A tryptophan stands out among the strand residues of this site on small ribosomal subunit protein bS6 from Zetaproteobacteria, surrounded by a mix of nonpolar and charged side chains.

Target: MYYETIFIVNPDISQENTENIINEFVAKVEKAGGRIVKREYWGVRPLAYSIAKRKRGHYVLLVTDGEPEALRALERAISLEERVIRSLTVKLDELSDAPSPLMRRKSSASEETAQEADGEAAA

Starting minibinder: NLYYKNGSLAARMEIDGITVEFKLDKGKIFLILVKGDYLMEVEKEVNVSITDLKKIREIIDEVVEEFKEYISQ

Every structure and outcome here is an in silico prediction of binding, not a measurement. Each round makes substitutions in the template, the best binder so far, and is compared with it.

Round 1. The binder's A10 only grazes target T89 and V90. What does A10→L do?

Result: The predicted effect is negative, and the model cannot place the binder reliably. Leucine may need more room than this spot offers.

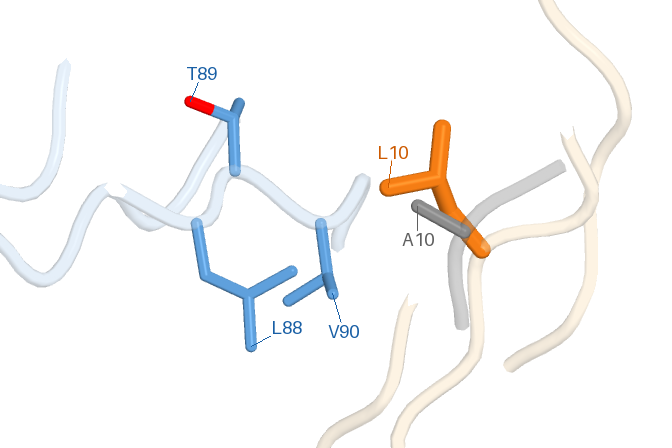
A10→L near target L88, T89 and V90, with the old side chain gray, the new one orange and target residues blue. Each close-up shows one of several predicted models, with close polar atoms joined by dashes; the description keeps to bonds found in a majority of the models.

Round 2. On the binder's first strand, Y3 rests against the target's own Y3, L71 and T89. How does Y3→W fare?

Result: It is strongly favored by the calculation and enters the template. Tryptophan keeps those contacts and reaches target V90 and K91, probably because its larger ring covers more nonpolar surface.

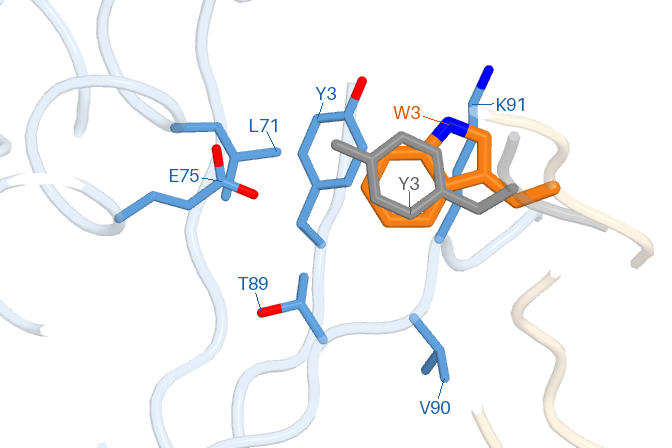
Y3→W among target Y3, L71, T89, V90 and K91.

Round 3. L39, on the binder's fifth strand, lies against target W42, Y59 and L102. What follows from L39→Y?

Result: The variant comes out far behind in the prediction, with no dependable placement. A rigid ring may fit poorly between the target's aromatics.

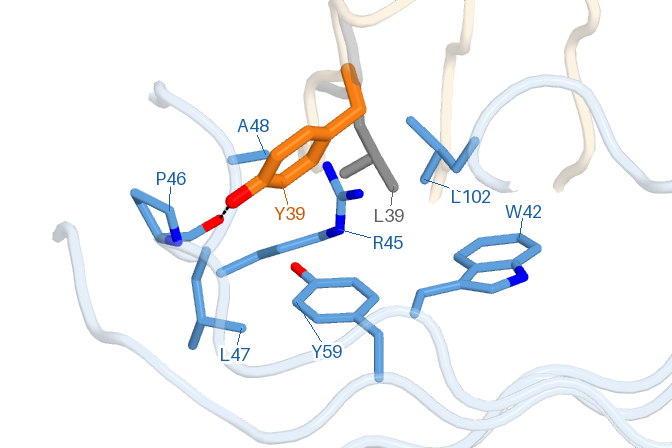
L39→Y beside target W42, Y59 and L102.

Round 4. What about L39→A, a smaller side chain facing the same target residues?

Result: This is predicted to destabilize the complex greatly. Alanine only brushes target P46, Y59 and L102, and binder E41 loses its hydrogen bond to Y59. This template seems to rely on leucine's nonpolar contact.

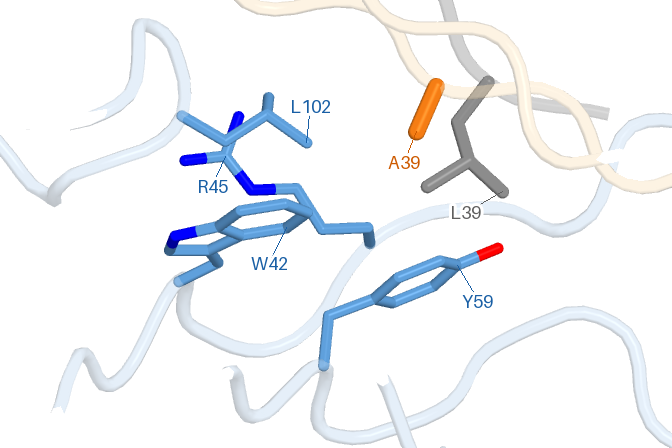
L39→A with target W42, R45, Y59 and L102.

Round 5. F22, on the binder's third strand, has only marginal contact with target L88 and V90. How does F22→E compare?

Result: It is heavily disfavored, and the computed binding mode is uncertain. So little lost contact hardly explains this; phenylalanine may support the binder's own fold.

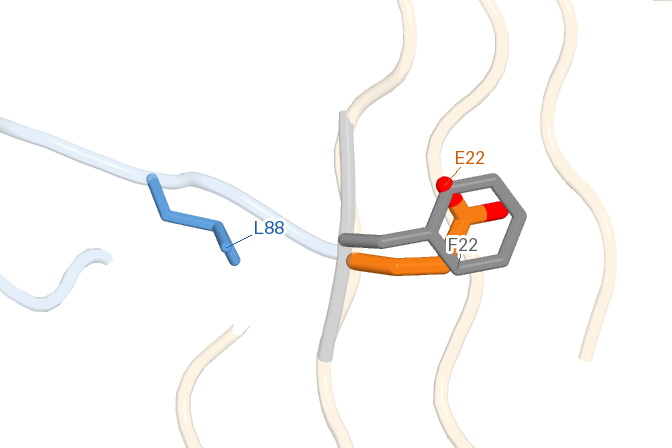
F22→E near target L88.

Round 6. Binder W3 spans target Y3, L71, T89, V90 and K91. What happens with W3→I?

Result: The predicted effect is strongly negative. Isoleucine retains only target Y3 and V90, suggesting that this patch needs breadth as well as hydrophobicity.

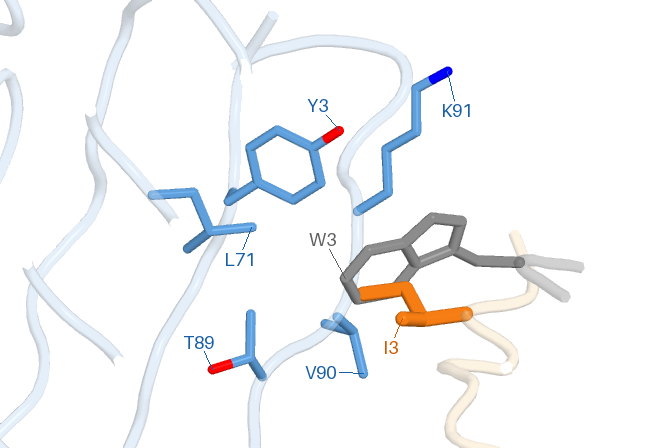
W3→I among target Y3, L71, T89, V90 and K91.

Round 7. The binder's I32 sits against target I6 and L88, while its helix residue E66 skims target S50. What do I32→F and E66→K do together?

Result: The pair falls far behind in the prediction. F32 adds contact with target Y59, and K66 makes no lasting contact. Crowding by the ring is possible, but either substitution could be responsible.

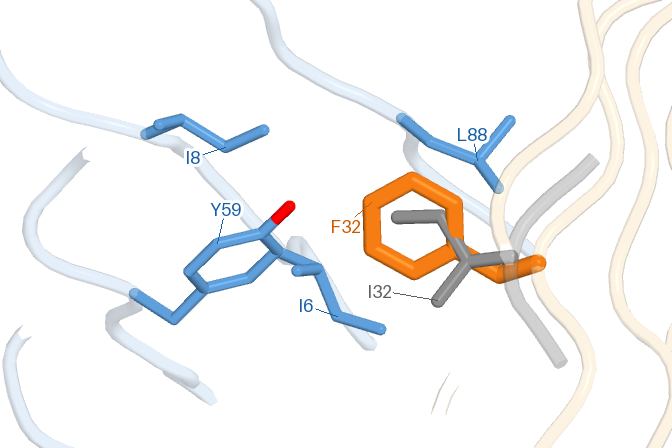
I32→F with target I6, I8, Y59 and L88.

Round 8. Binder V34 touches target L102, and binder E43 forms a salt bridge with target R86. How do V34→L and E43→Q fare?

Result: The prediction is essentially unchanged, so the template stays. L34 reaches target W42 and Q43 hydrogen-bonds to R86, while hydrogen bonds to target R45 and Y59 disappear. Gains and losses may cancel.

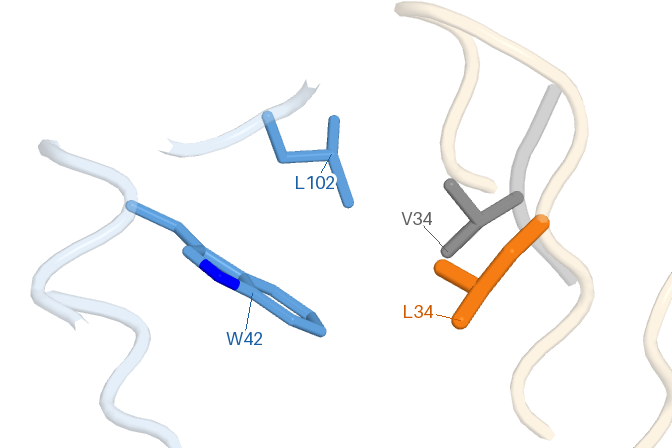
V34→L beside target W42 and L102.

Round 9. Binder E21 touches target V90 and lies near the like-charged target E4. What if E21→K accompanies E43→Q, at the salt bridge to target R86?

Result: The calculation disfavors the combination. K21 pairs with E4 but leaves V90, and Q43 again hydrogen-bonds to R86. The new salt bridge may not repay the one surrendered, though the two effects cannot be separated.

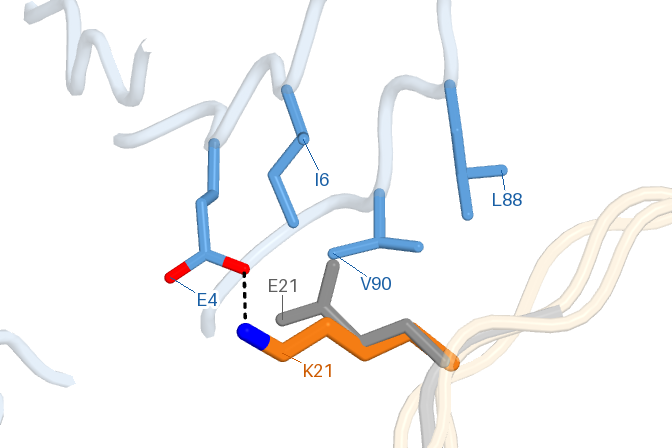
E21→K with target E4, I6, L88 and V90.

Round 10. Binder L39 still meets target W42, Y59 and L102. What is the effect of L39→R?

Result: A large destabilization is predicted, and no reliable arrangement emerges. A long, charged side chain probably suits this largely nonpolar patch poorly.

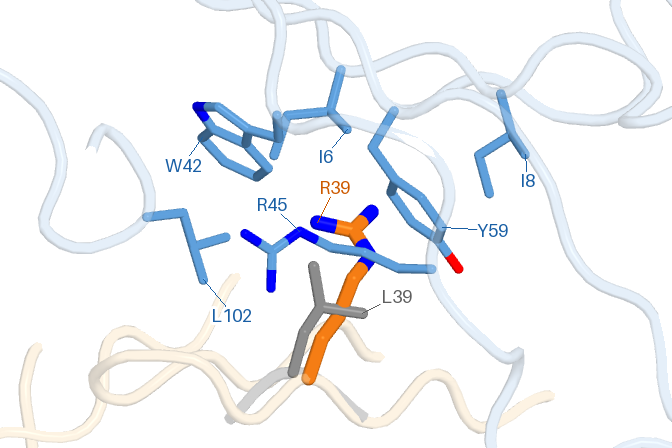
L39→R, laid onto the earlier design's pose, near target W42, R45, Y59 and L102.

Round 11. On the binder's first strand, K5 forms a salt bridge with E75 on a target helix. Does K5→R matter?

Result: Arginine comes out ahead in the prediction and joins the template. It makes the same salt bridge, so the contacts do not explain the gain.

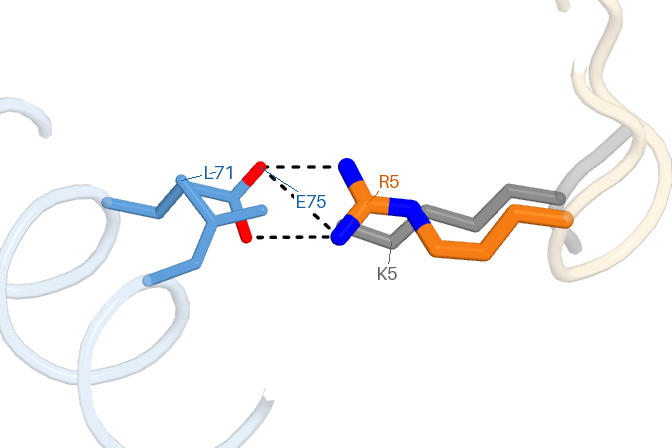
K5→R near target L71 and E75.

Round 12. Binder R12 pairs with target E4, while binder E41 touches target L47 and hydrogen-bonds to the backbone of Y49. What do R12→L and E41→I bring?

Result: The predicted effect is sharply negative, leaving the binder's position in doubt. Losing the salt bridge to E4 is a plausible cause, but neither substitution is tested alone.

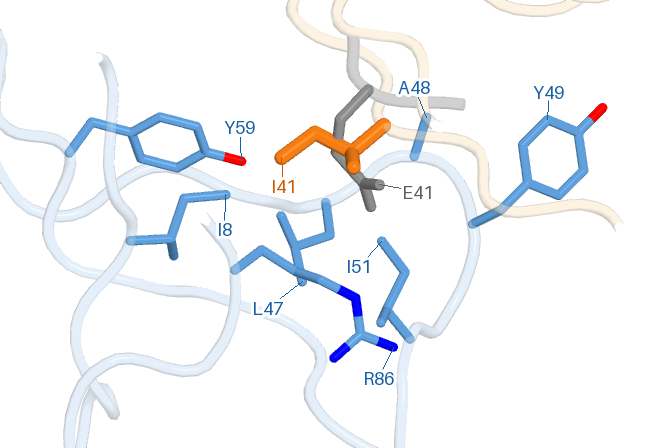
E41→I with target L47, A48, Y49, Y59 and R86.

Round 13. In this template, binder L39 contacts target W42 and Y59. How does L39→W compare?

Result: It is strongly disfavored by the calculation, which finds no convincing placement. As with tyrosine, the ring is probably too bulky.

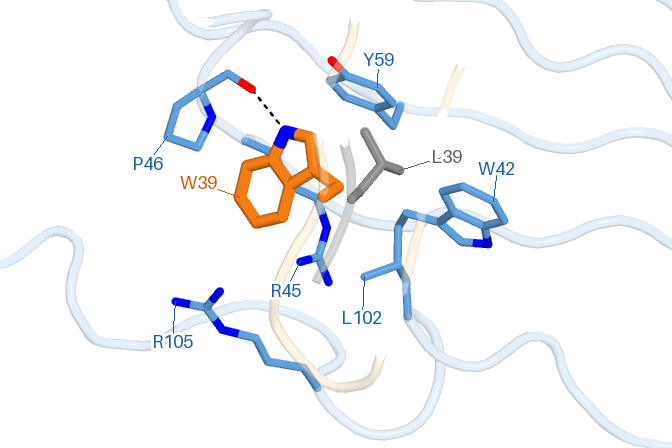
L39→W beside target W42, Y59 and L102.

Round 14. Binder R5 pairs with target E75, and binder E66 lightly touches target Y49. What comes of R5→Y with E66→R?

Result: Together they are predicted to destabilize the complex. Y5 leans on E75 and hydrogen-bonds to it, while R66 stays peripheral. The contacts do not reveal which substitution carries the cost.

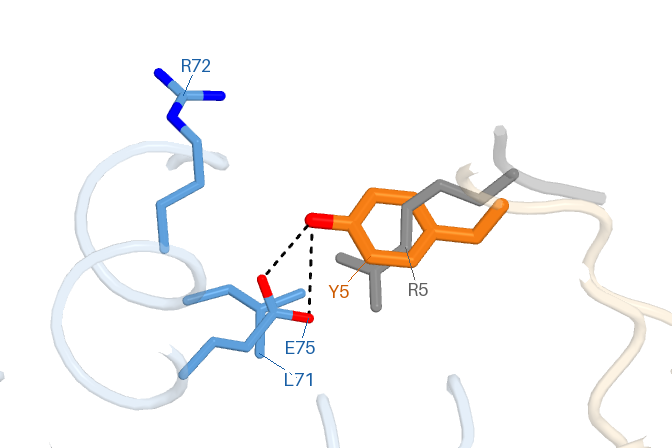
R5→Y near target L71, R72 and E75.

Round 15. The binder's A10 grazes target T89 and V90, and its K23 grazes target L88. How do A10→N and K23→M fare?

Result: They come out far behind in the prediction, although N10 hydrogen-bonds to the T89 backbone and M23 brushes target S87 and L88. Tight space at position 10 would fit round 1, but methionine may contribute too.

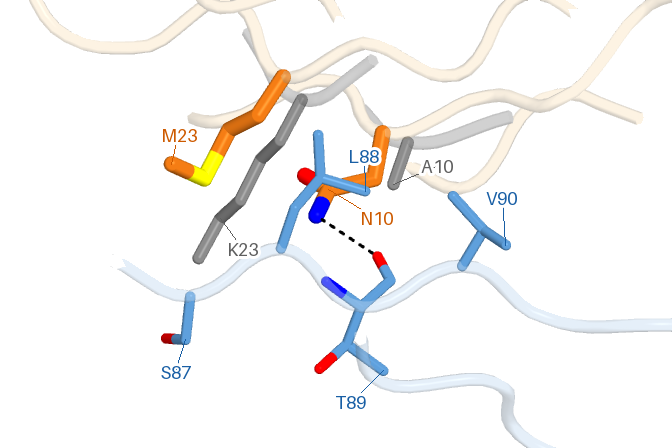
A10→N and K23→M along target S87, L88, T89 and V90.

Round 16. Binder E21 touches target V90 near E4, and binder E41 contacts target L47 and the Y49 backbone. What happens with E21→R and E41→A?

Result: The pair is predicted to stabilize the complex, and both enter the template. R21 forms a salt bridge with E4 and lies across target I6 and L88. A41 touches target Y59 and makes a backbone-to-backbone hydrogen bond with A48. Charge matching and a closer strand approach may both help, but neither substitution can take sole credit.

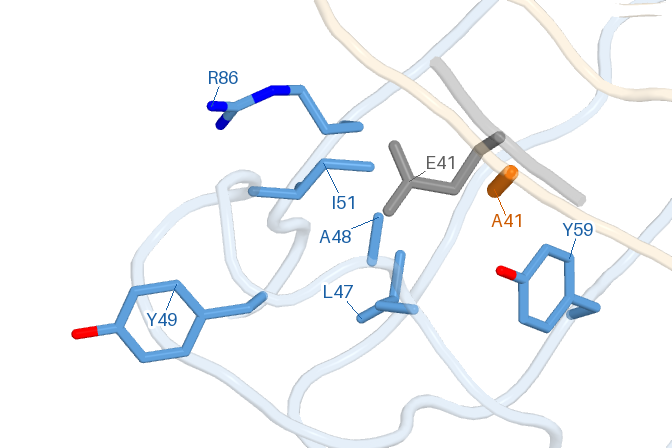
E41→A with target L47, A48, Y49 and Y59.

Round 17. Binder L39 now contacts target W42, R45, Y59 and L102. What does L39→A do in this template?

Result: The predicted effect is about neutral, and leucine stays. Alanine keeps R45 and L102, while binder M40 and the A41 backbone engage target P46. Those neighbours may compensate in a way unavailable in round 4.

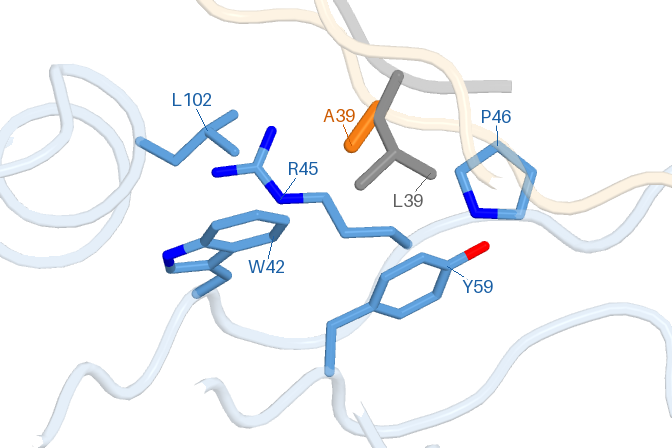
L39→A with target W42, R45, P46, Y59 and L102.

Round 18. Binder R5 still pairs with target E75. What does reversing the charge with R5→D do?

Result: The calculation barely distinguishes the two, so arginine stays. D5 sits close to the like-charged E75 without apparent penalty, suggesting that this salt bridge is dispensable here.

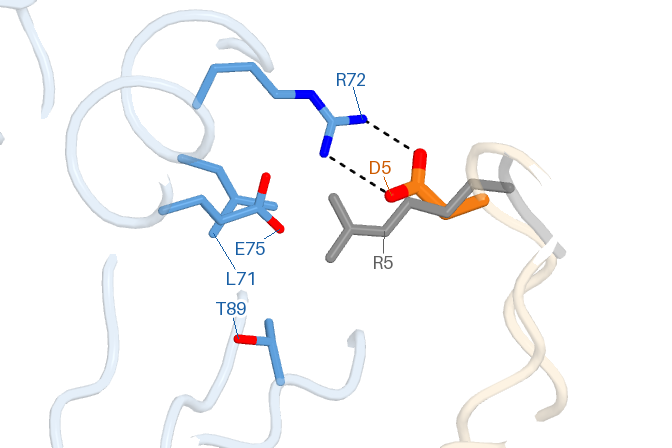
R5→D near target L71, R72, E75 and T89.

The best design carries Y3→W, K5→R, E21→R and E41→A. It comes out far ahead of the start in the prediction, with a confidently modelled interface.

Final minibinder: NLWYRNGSLAARMEIDGITVRFKLDKGKIFLILVKGDYLMAVEKEVNVSITDLKKIREIIDEVVEEFKEYISQ

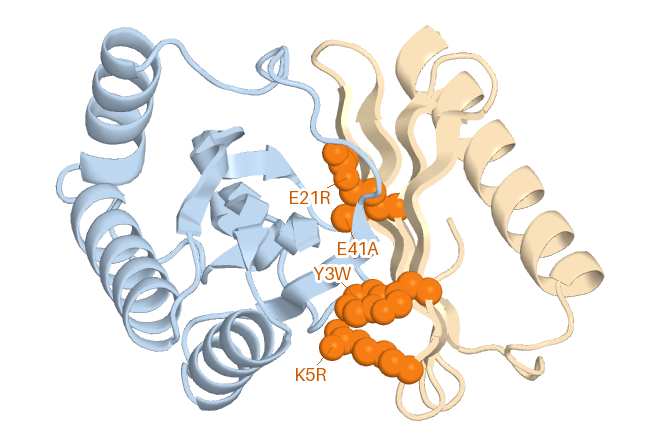
The final complex, with the target pale blue, the binder pale orange and side chains that differ from the start as orange spheres.

The predictions favor, most clearly, a broad aromatic at binder position 3, covering target Y3, L71 and T89 through K91. The preferred design also faces target E4 with arginines at 12 and 21 and has alanine at 41, where its backbone meets target A48, though these choices are tested only in paired substitutions. Binder F30 and I32 cover target L88, and binder D37 and E43 pair with target R45 and R86.

Beside target W42, Y59 and L102, the calculation favors leucine at binder position 39 and disfavors aromatics and arginine; alanine is tolerated only in the later template. Arginine edges out lysine at position 5, yet positive charge there appears optional. The predictions also argue against enlarging binder A10 or putting an acid in place of binder F22, even though both make little contact with the target.